# Variants of a nanobody against a Nitrosopumilus output domain-containing protein

The target was a Nitrosopumilus output domain-containing protein from Nitrosotenuis.

Target sequence: MDTENNAKRALLAFAVESTLLRMGKPVYEKVTSKLEKDYNCYIPDCQENPEFLKRVLQDIFGDAYDDIINEIRTELGEFISQKYFDDFIKTLAR

Starting nanobody: DVQLVESGGGLVQAGGSLRLSCAASGFTFSENYMYWGRQAPGKGREWVSGIFVDGGFTAYAKSVKGRFTISRDNAKNTLYLQMNNLKPEDTALYYCARTGTADNFDDYWGQGTQVTVSS

Predicted complex (target, then binder):
């Protein structure tokens, strides 16, 4: 088990969860419920399959999606310079 | 029962301003993401603007950015949309909405208030 990969996974999950919780606990619960229902996955798993999170957020938020992705990017802050986080955001943004 | 009641619409000349209000009840307003949408005659629904629970982050559709300002007063359970420099293409039924929940996935939205912008 790579401890650095676990730390990066936790930070990515934190950035996503923090953004959703700033939108409110009901939004957070709706997103996590839909991820589980549609893809049998959780937010910490999104590093492996970013497309699942993308689809759920697009379905729930539609035209607001781009602004939510930008806020997740902001939550990542300086870590966006690292390929791991940059690749994740690019996948959500495309 | 959840209720969202929009008001403040009307007829205005291009370049004018309107302020829309949305009175919310039946849920904990301060814990919910809120947004405005609109629907022009013969067109689909368009998201206009959204606001996080603490009002610290606001987002806008490209077509209204710089002209519209969303705000909320959590003590009054009220959502607002200040619309400045209105254009004929802003003519639509404007509705406020609350995002659905894990138990009830469909968003809840009000009946709307009509905004008509004449040239």
């Amino acid at each position: 088990m790579d401890t650095e990969n676990n730390a990066k996974r936790a930070l990515l999950a934190f950035a996503v969860e923090s953004t959703l919780l700033r939108m409110g606990k009901p939004v957070y619960e709706k997103v996590t419920s839909k991820l589980e229902k549609d893809y049998n996955c959780y937010i910490p798993d999104c590093q492996e399959n970013p497309e699942f999170l993308k689809r759920v957020l697009q379905d729930i938020f539609g035209d607001a999606y781009d602004d939510i992705i930008n806020e997740i990017r902001t939550e990542l802050g300086e870590f966006i310079s690292q390929k791991y986080f940059d690749d994740f955001i690019k996948t959500l943004a495309r | 029962d959840v209720q969202l009641v929009e008001s403040g619409g009307g007829l205005v000349q291009a370049g004018g301003s309107l302020r829309l209000s949305c009175a919310a009840s039946g849920f904990t307003f301060s814990e919910n993401y809120m947004y405005w949408g609109r629907q022009a005659p013969g067109k689909g629904r368009e998201w206009v603007s959204g606001i996080f629970v603490d009002g610290g982050f606001t987002a806008y559709a490209k077509s209204v950015k710089g002209r519209f300002t969303i705000s909320r007063d959590n003590a009054k359970n009220t959502l607002y949309l200040q619309m400045n420099n209105l254009k004929p293409e802003d003519t639509a039924l404007y509705y406020c909405a609350r995002t659905g929940t894990a138990d009830n996935f469909d968003d809840y939205w009000g009946q709307g208030t009509q905004v008509t912008v004449s040239s």

Every structure here, and every gain, loss or tie in binding, was computed rather than measured.

## 1. Tryptophan in place of Phe52

In the nanobody's CDR2, Phe52 lay against the target's Arg22, Met23 and Glu71. The predicted effect of tryptophan was weaker binding. The variant could not be placed reliably, so I can only suspect that the larger ring fitted poorly.

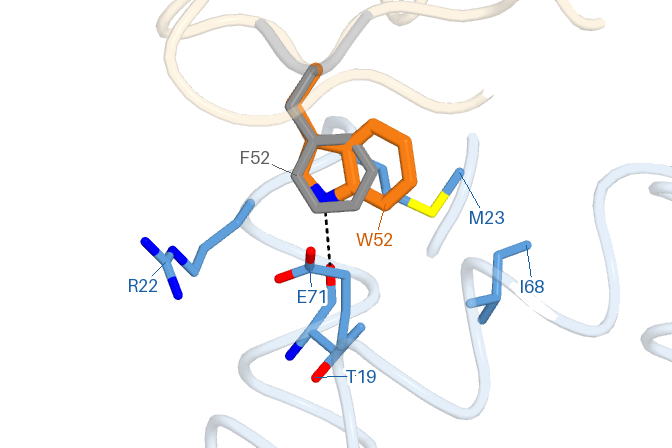
Tryptophan in place of Phe52, with the old side chain gray, the new one orange, and target Thr19, Arg22, Met23, Ile68 and Glu71 blue. Throughout, dashed lines are the polar contacts of just the one model drawn; only those that persist from model to model count as bonds in the text.

## 2. Serine in place of Gly56

Gly56, also in CDR2, had no consistent contact with the target. The serine variant was predicted to bind better and replaced the starting design as the incumbent. Ser56 hydrogen-bonded to target Arg22, and the nanobody's Val53 gained contact with target Met23. The added bond plausibly steadied this loop against the helix.

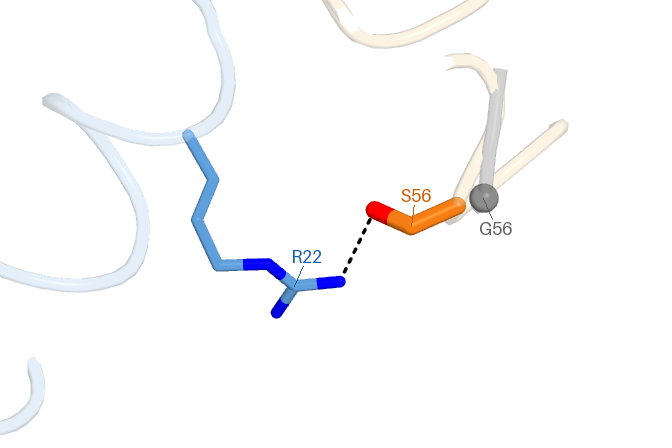
Serine in place of Gly56, with target Arg22.

## 3. Glycine in place of Ala102

Ala102 in CDR3 rested against target Glu29. Compared with the incumbent, glycine was predicted to reduce affinity sharply. No dependable pose emerged; removing the methyl group may have left the loop too flexible.

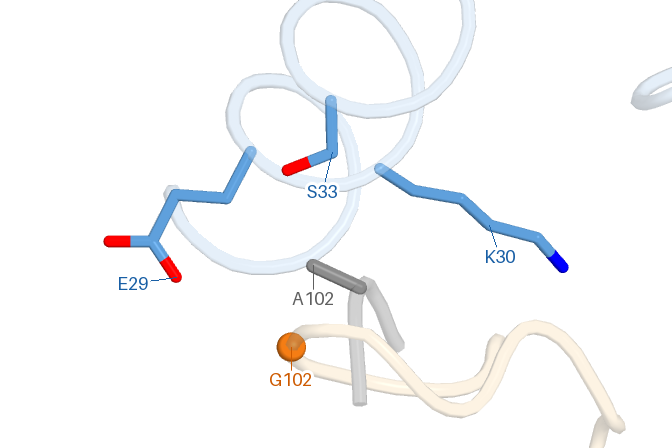
Glycine in place of Ala102, with target Glu29, Lys30 and Ser33.

## 4. Methionine in place of Phe52

In the incumbent, Phe52 touched target Thr19, Arg22, Met23 and Glu71. The expected effect of methionine was much weaker binding. Its contacts were uncertain, but a flexible hydrophobic chain was apparently no substitute for the flat phenyl ring.

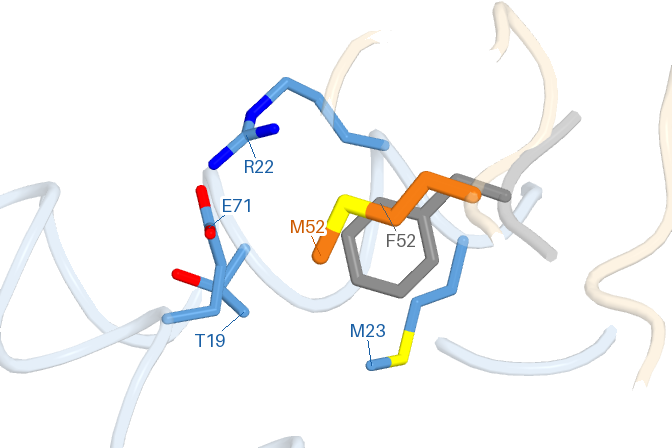
Methionine in place of Phe52, with target Thr19, Arg22, Met23 and Glu71.

## 5. Tyrosine in place of Asp107

Asp107 in CDR3 formed a salt bridge with target Lys30. The tyrosine variant bound far worse in the calculation and had no well-defined pose. Tyrosine carries no charge, so the mutation probably deprived that lysine of its acidic partner while adding bulk.

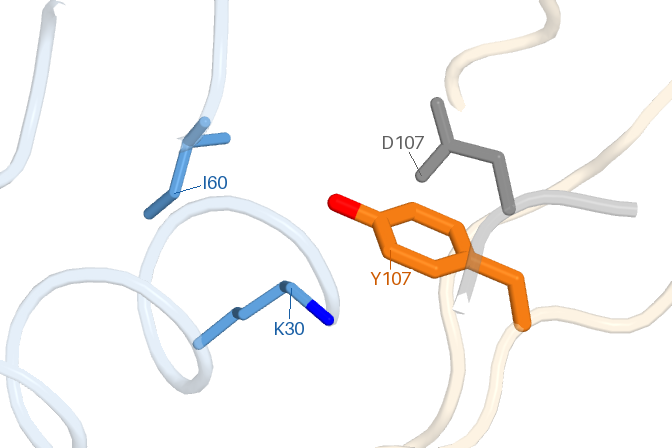
Tyrosine in place of Asp107, with target Lys30 and Ile60.

## 6. Aspartate in place of Phe52

This mutation exchanged the ring lying on target Thr19, Arg22, Met23 and Glu71 for a short acid. It was predicted to cost a great deal of affinity, and the complex could not be modelled with confidence. Any attraction to Arg22 was presumably outweighed by lost packing and a negative charge near Met23 and Glu71.

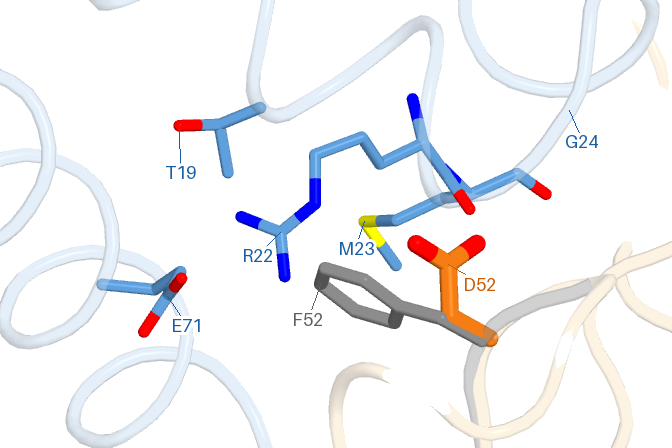
Aspartate in place of Phe52, laid onto the incumbent's pose, with target Thr19, Arg22, Met23, Gly24 and Glu71.

## 7. Lysine in place of Ala59

Ala59 in CDR2 sat against target Asp67. The computed effect of lysine was much weaker binding. Charge alone would have suggested a gain, and there was no trustworthy structure to explain the loss.

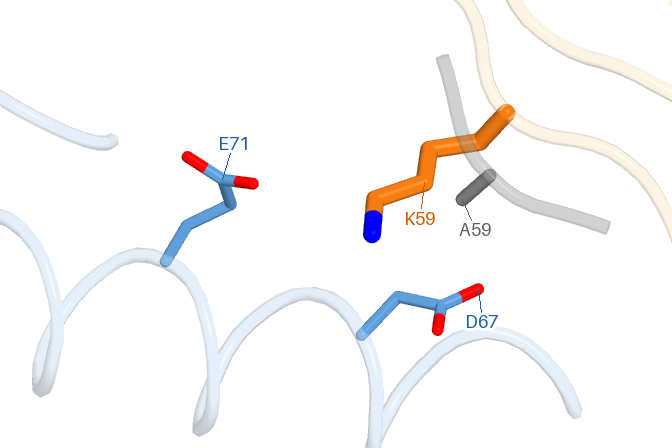
Lysine in place of Ala59, with target Asp67 and Glu71.

## 8. Aspartate in place of Glu31, valine in place of Thr99 and aspartate in place of Phe105

Glu31 in CDR1 only grazed the target from Met23 to Pro26. In CDR3, Thr99 touched target Val27, while Phe105 lay against target Lys30 and Lys34 and made a backbone hydrogen bond to Lys30. The triple variant was predicted to bind far better and became the incumbent.

Asp105 kept the hydrogen bond and formed salt bridges with both lysines, while the nanobody's Asp107 lost its bridge to Lys30. Val99 and the nanobody's Tyr33 both reached target Phe61, and Asp31 remained peripheral. Better charge pairing and a more hydrophobic contact are plausible reasons, but no mutation was tested alone, so none can be given the credit.

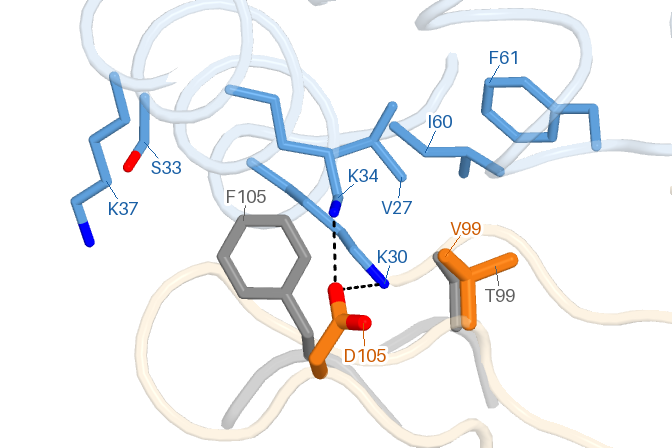
Aspartate in place of Phe105 and valine in place of Thr99, with target residues including Val27, Lys30, Lys34 and Phe61.

## 9. Threonine in place of Val99, aspartate in place of Thr101 and proline in place of Ala102

All three sites were in CDR3. Val99 contacted target Phe61, Thr101 brushed target Pro26 and Lys30, and Ala102 skimmed target Glu29, Lys30, Ser33 and Lys37. Together the mutations were predicted to lower affinity greatly, and they left the pose unresolved. A hydroxyl returned to a hydrophobic contact, an extra charge or a constrained backbone could each have contributed.

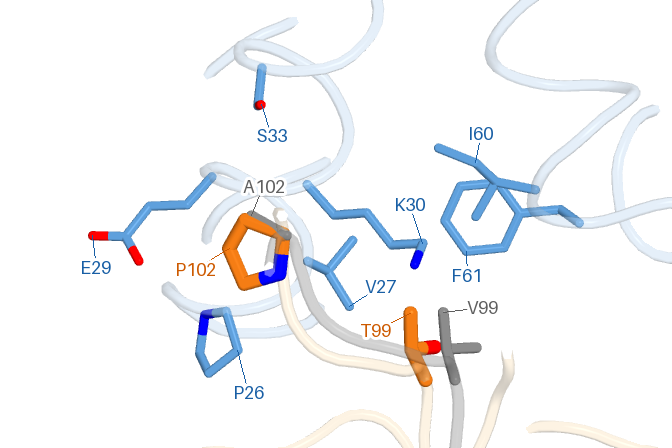
Proline in place of Ala102 and threonine in place of Val99, with target residues including Val27, Glu29, Lys30, Ser33 and Phe61.

## 10. Leucine in place of Val53

Val53 in CDR2 shared a main-chain hydrogen bond with target Arg22 and nestled against Arg22 and Met23. The modelled effect of leucine was much weaker binding. Leucine kept all of these interactions and added target Gly24, so the contacts did not explain the result. Perhaps the compact, beta-branched valine better suited the end of this target helix.

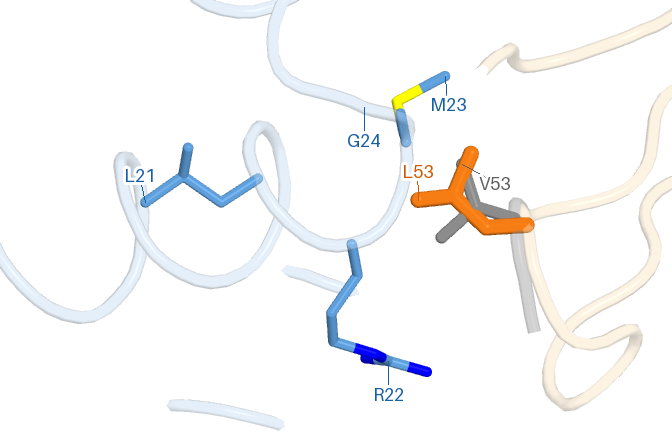
Leucine in place of Val53, with target Leu21, Arg22, Met23 and Gly24.

## 11. Histidine in place of Ala59

Ala59 still offered only a methyl group to target Asp67. The histidine variant was predicted to bind better and was carried forward as the incumbent. His59 hydrogen-bonded to Asp67 and lay against both it and target Ala64, while the nanobody's Phe52 gained target Ile68. The imidazole seemed to suit a site that offered both a small nonpolar surface and a hydrogen-bond acceptor.

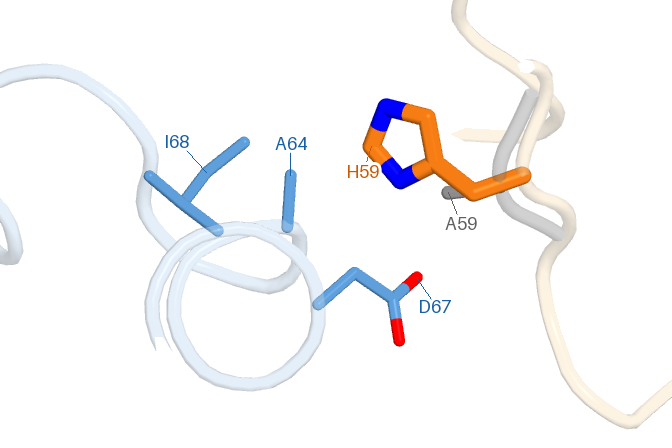
Histidine in place of Ala59, with target Ala64, Asp67 and Ile68.

## 12. Proline in place of Ala102

Ala102 made only glancing contact with target Glu29, Lys30 and Ser33. Proline, this time on its own, was predicted to reduce affinity severely. It sat more closely against the same residues, so lost contact was not the explanation. Since glycine also fared badly, I suspect the loop needed alanine's backbone preferences, neither looser nor more constrained.

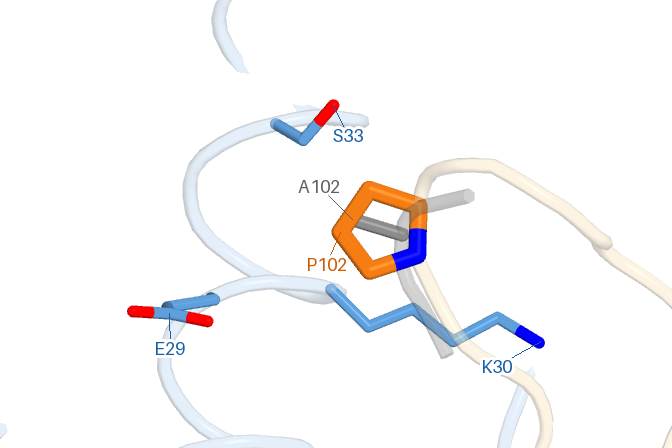
Proline in place of Ala102, with target Glu29, Lys30 and Ser33.

## 13. Methionine in place of Phe52, alongside His59

Phe52 now touched target Thr19, Arg22, Met23, Ile68 and Glu71. The predicted effect of methionine in this background was, again, much weaker binding. It held only Arg22 and Met23. Elsewhere in the nanobody, Ser56 lost its hydrogen bond to target Arg22 and His59 lost contact with target Ala64, suggesting that the phenyl ring helped seat the rest of CDR2.

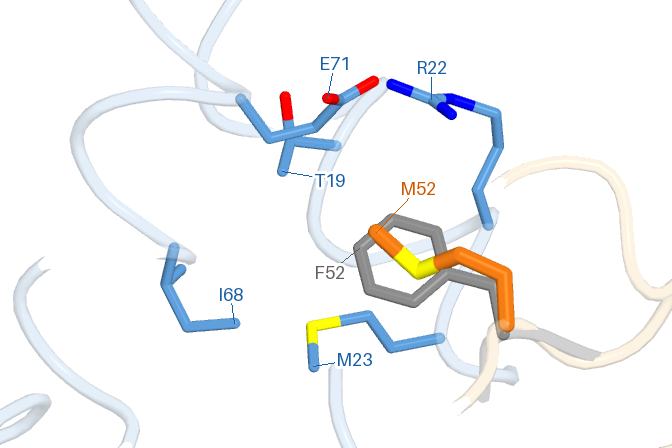
Methionine in place of Phe52, with target Thr19, Arg22, Met23, Ile68 and Glu71.

## 14. Lysine in place of His59

His59 touched target Ala64 and Asp67 and hydrogen-bonded to the latter. The lysine variant was computed to bind far worse. Lys59 merely leaned on Asp67, with no hydrogen bond or salt bridge. The nanobody also lost Phe52's contact with target Thr19, Ser56's bond to target Arg22 and Val99's contact with target Val27. Both lysine variants suggested that a long, flexible amine had the wrong geometry here.

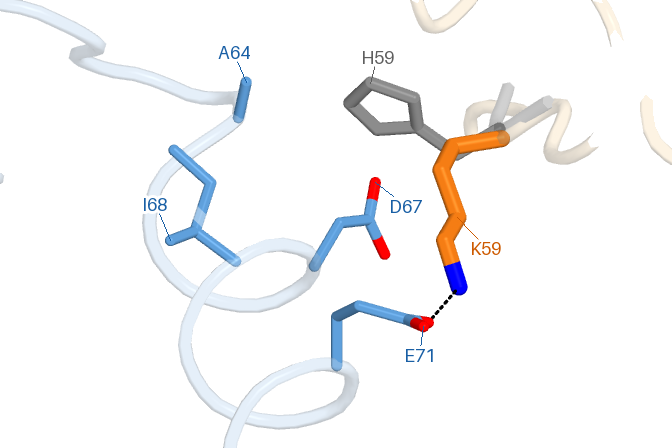
Lysine in place of His59, with target Ala64, Asp67, Ile68 and Glu71.

## 15. Tryptophan in place of Tyr33

Tyr33 in CDR1 made a main-chain hydrogen bond with target Met23 and lay against Met23 and Phe61. Relative to the incumbent, tryptophan was predicted to cut affinity steeply. It kept those interactions and reached target Ala64, which the nanobody's His59 no longer touched. The larger ring may have gained that contact at the expense of CDR2's fit.

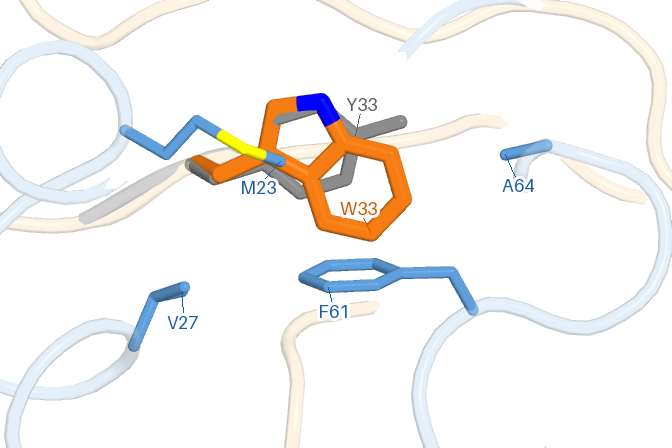
Tryptophan in place of Tyr33, with target Met23, Val27, Phe61 and Ala64.

## 16. Phenylalanine in place of Asn32

Asn32 in CDR1 scarcely reached target Met23 and Pro26. With phenylalanine, predicted binding was about the same, and the incumbent stayed. Phe32 and its neighbour Asp31 both settled against Pro26, but extra contact at this edge apparently brought little net benefit.

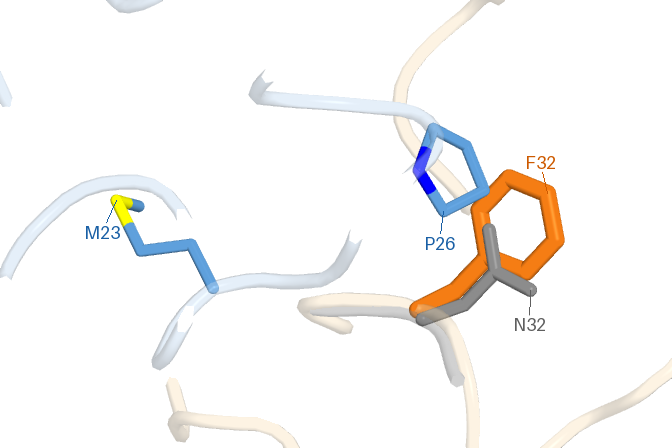
Phenylalanine in place of Asn32, with target Met23 and Pro26.

## The final design and the target's preferences

The best design was variant 11, with a confidently modelled interface and far better predicted binding than the start. It carried Asp31, Ser56, His59, Val99 and Asp105.

Final nanobody: DVQLVESGGGLVQAGGSLRLSCAASGFTFSDNYMYWGRQAPGKGREWVSGIFVDGSFTHYAKSVKGRFTISRDNAKNTLYLQMNNLKPEDTALYYCARVGTADNDDDYWGQGTQVTVSS

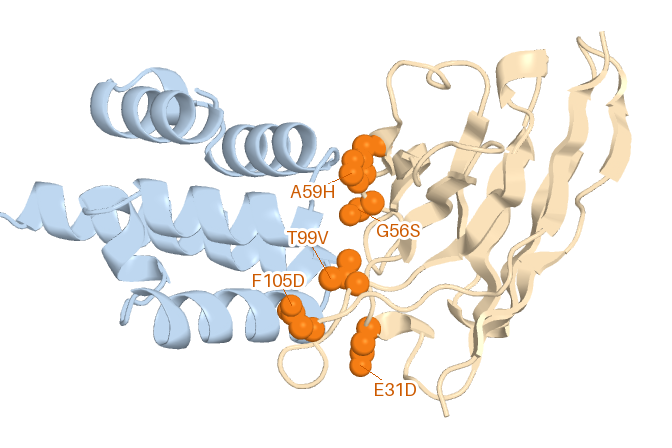
The final complex, with the target pale blue, the nanobody pale orange and the side chains that differ from the start as orange spheres.

The predictions favored a close fit around target Arg22 and Met23, held by main-chain hydrogen bonds from the nanobody's Val53 and Tyr33. Here the binder did best with a phenyl ring at 52, a compact valine at 53 and a small hydrogen-bonding side chain at 56. Along the target's Asp63 to Glu71 stretch, histidine was preferred at binder position 59, flanked by contacts from framework Trp47 and CDR2 Phe57, neither of which was varied.

In CDR3 they favored alanine at 102 and an acid facing the target's lysines. The best arrangement paired Asp105 with target Lys30 and Lys34, despite the nearby negative charge of target Asp59, and set the hydrophobic Val99 against target Val27. The evidence for positions 99 and 105 came only from combined mutations.

The predictions argued against larger side chains at binder positions 33 and 53, any tested replacement of Phe52, lysine at 59, glycine or proline at 102, and tyrosine at 107 while Asp107 was the partner of target Lys30. Neither added contact nor an opposite charge was enough by itself to improve predicted binding.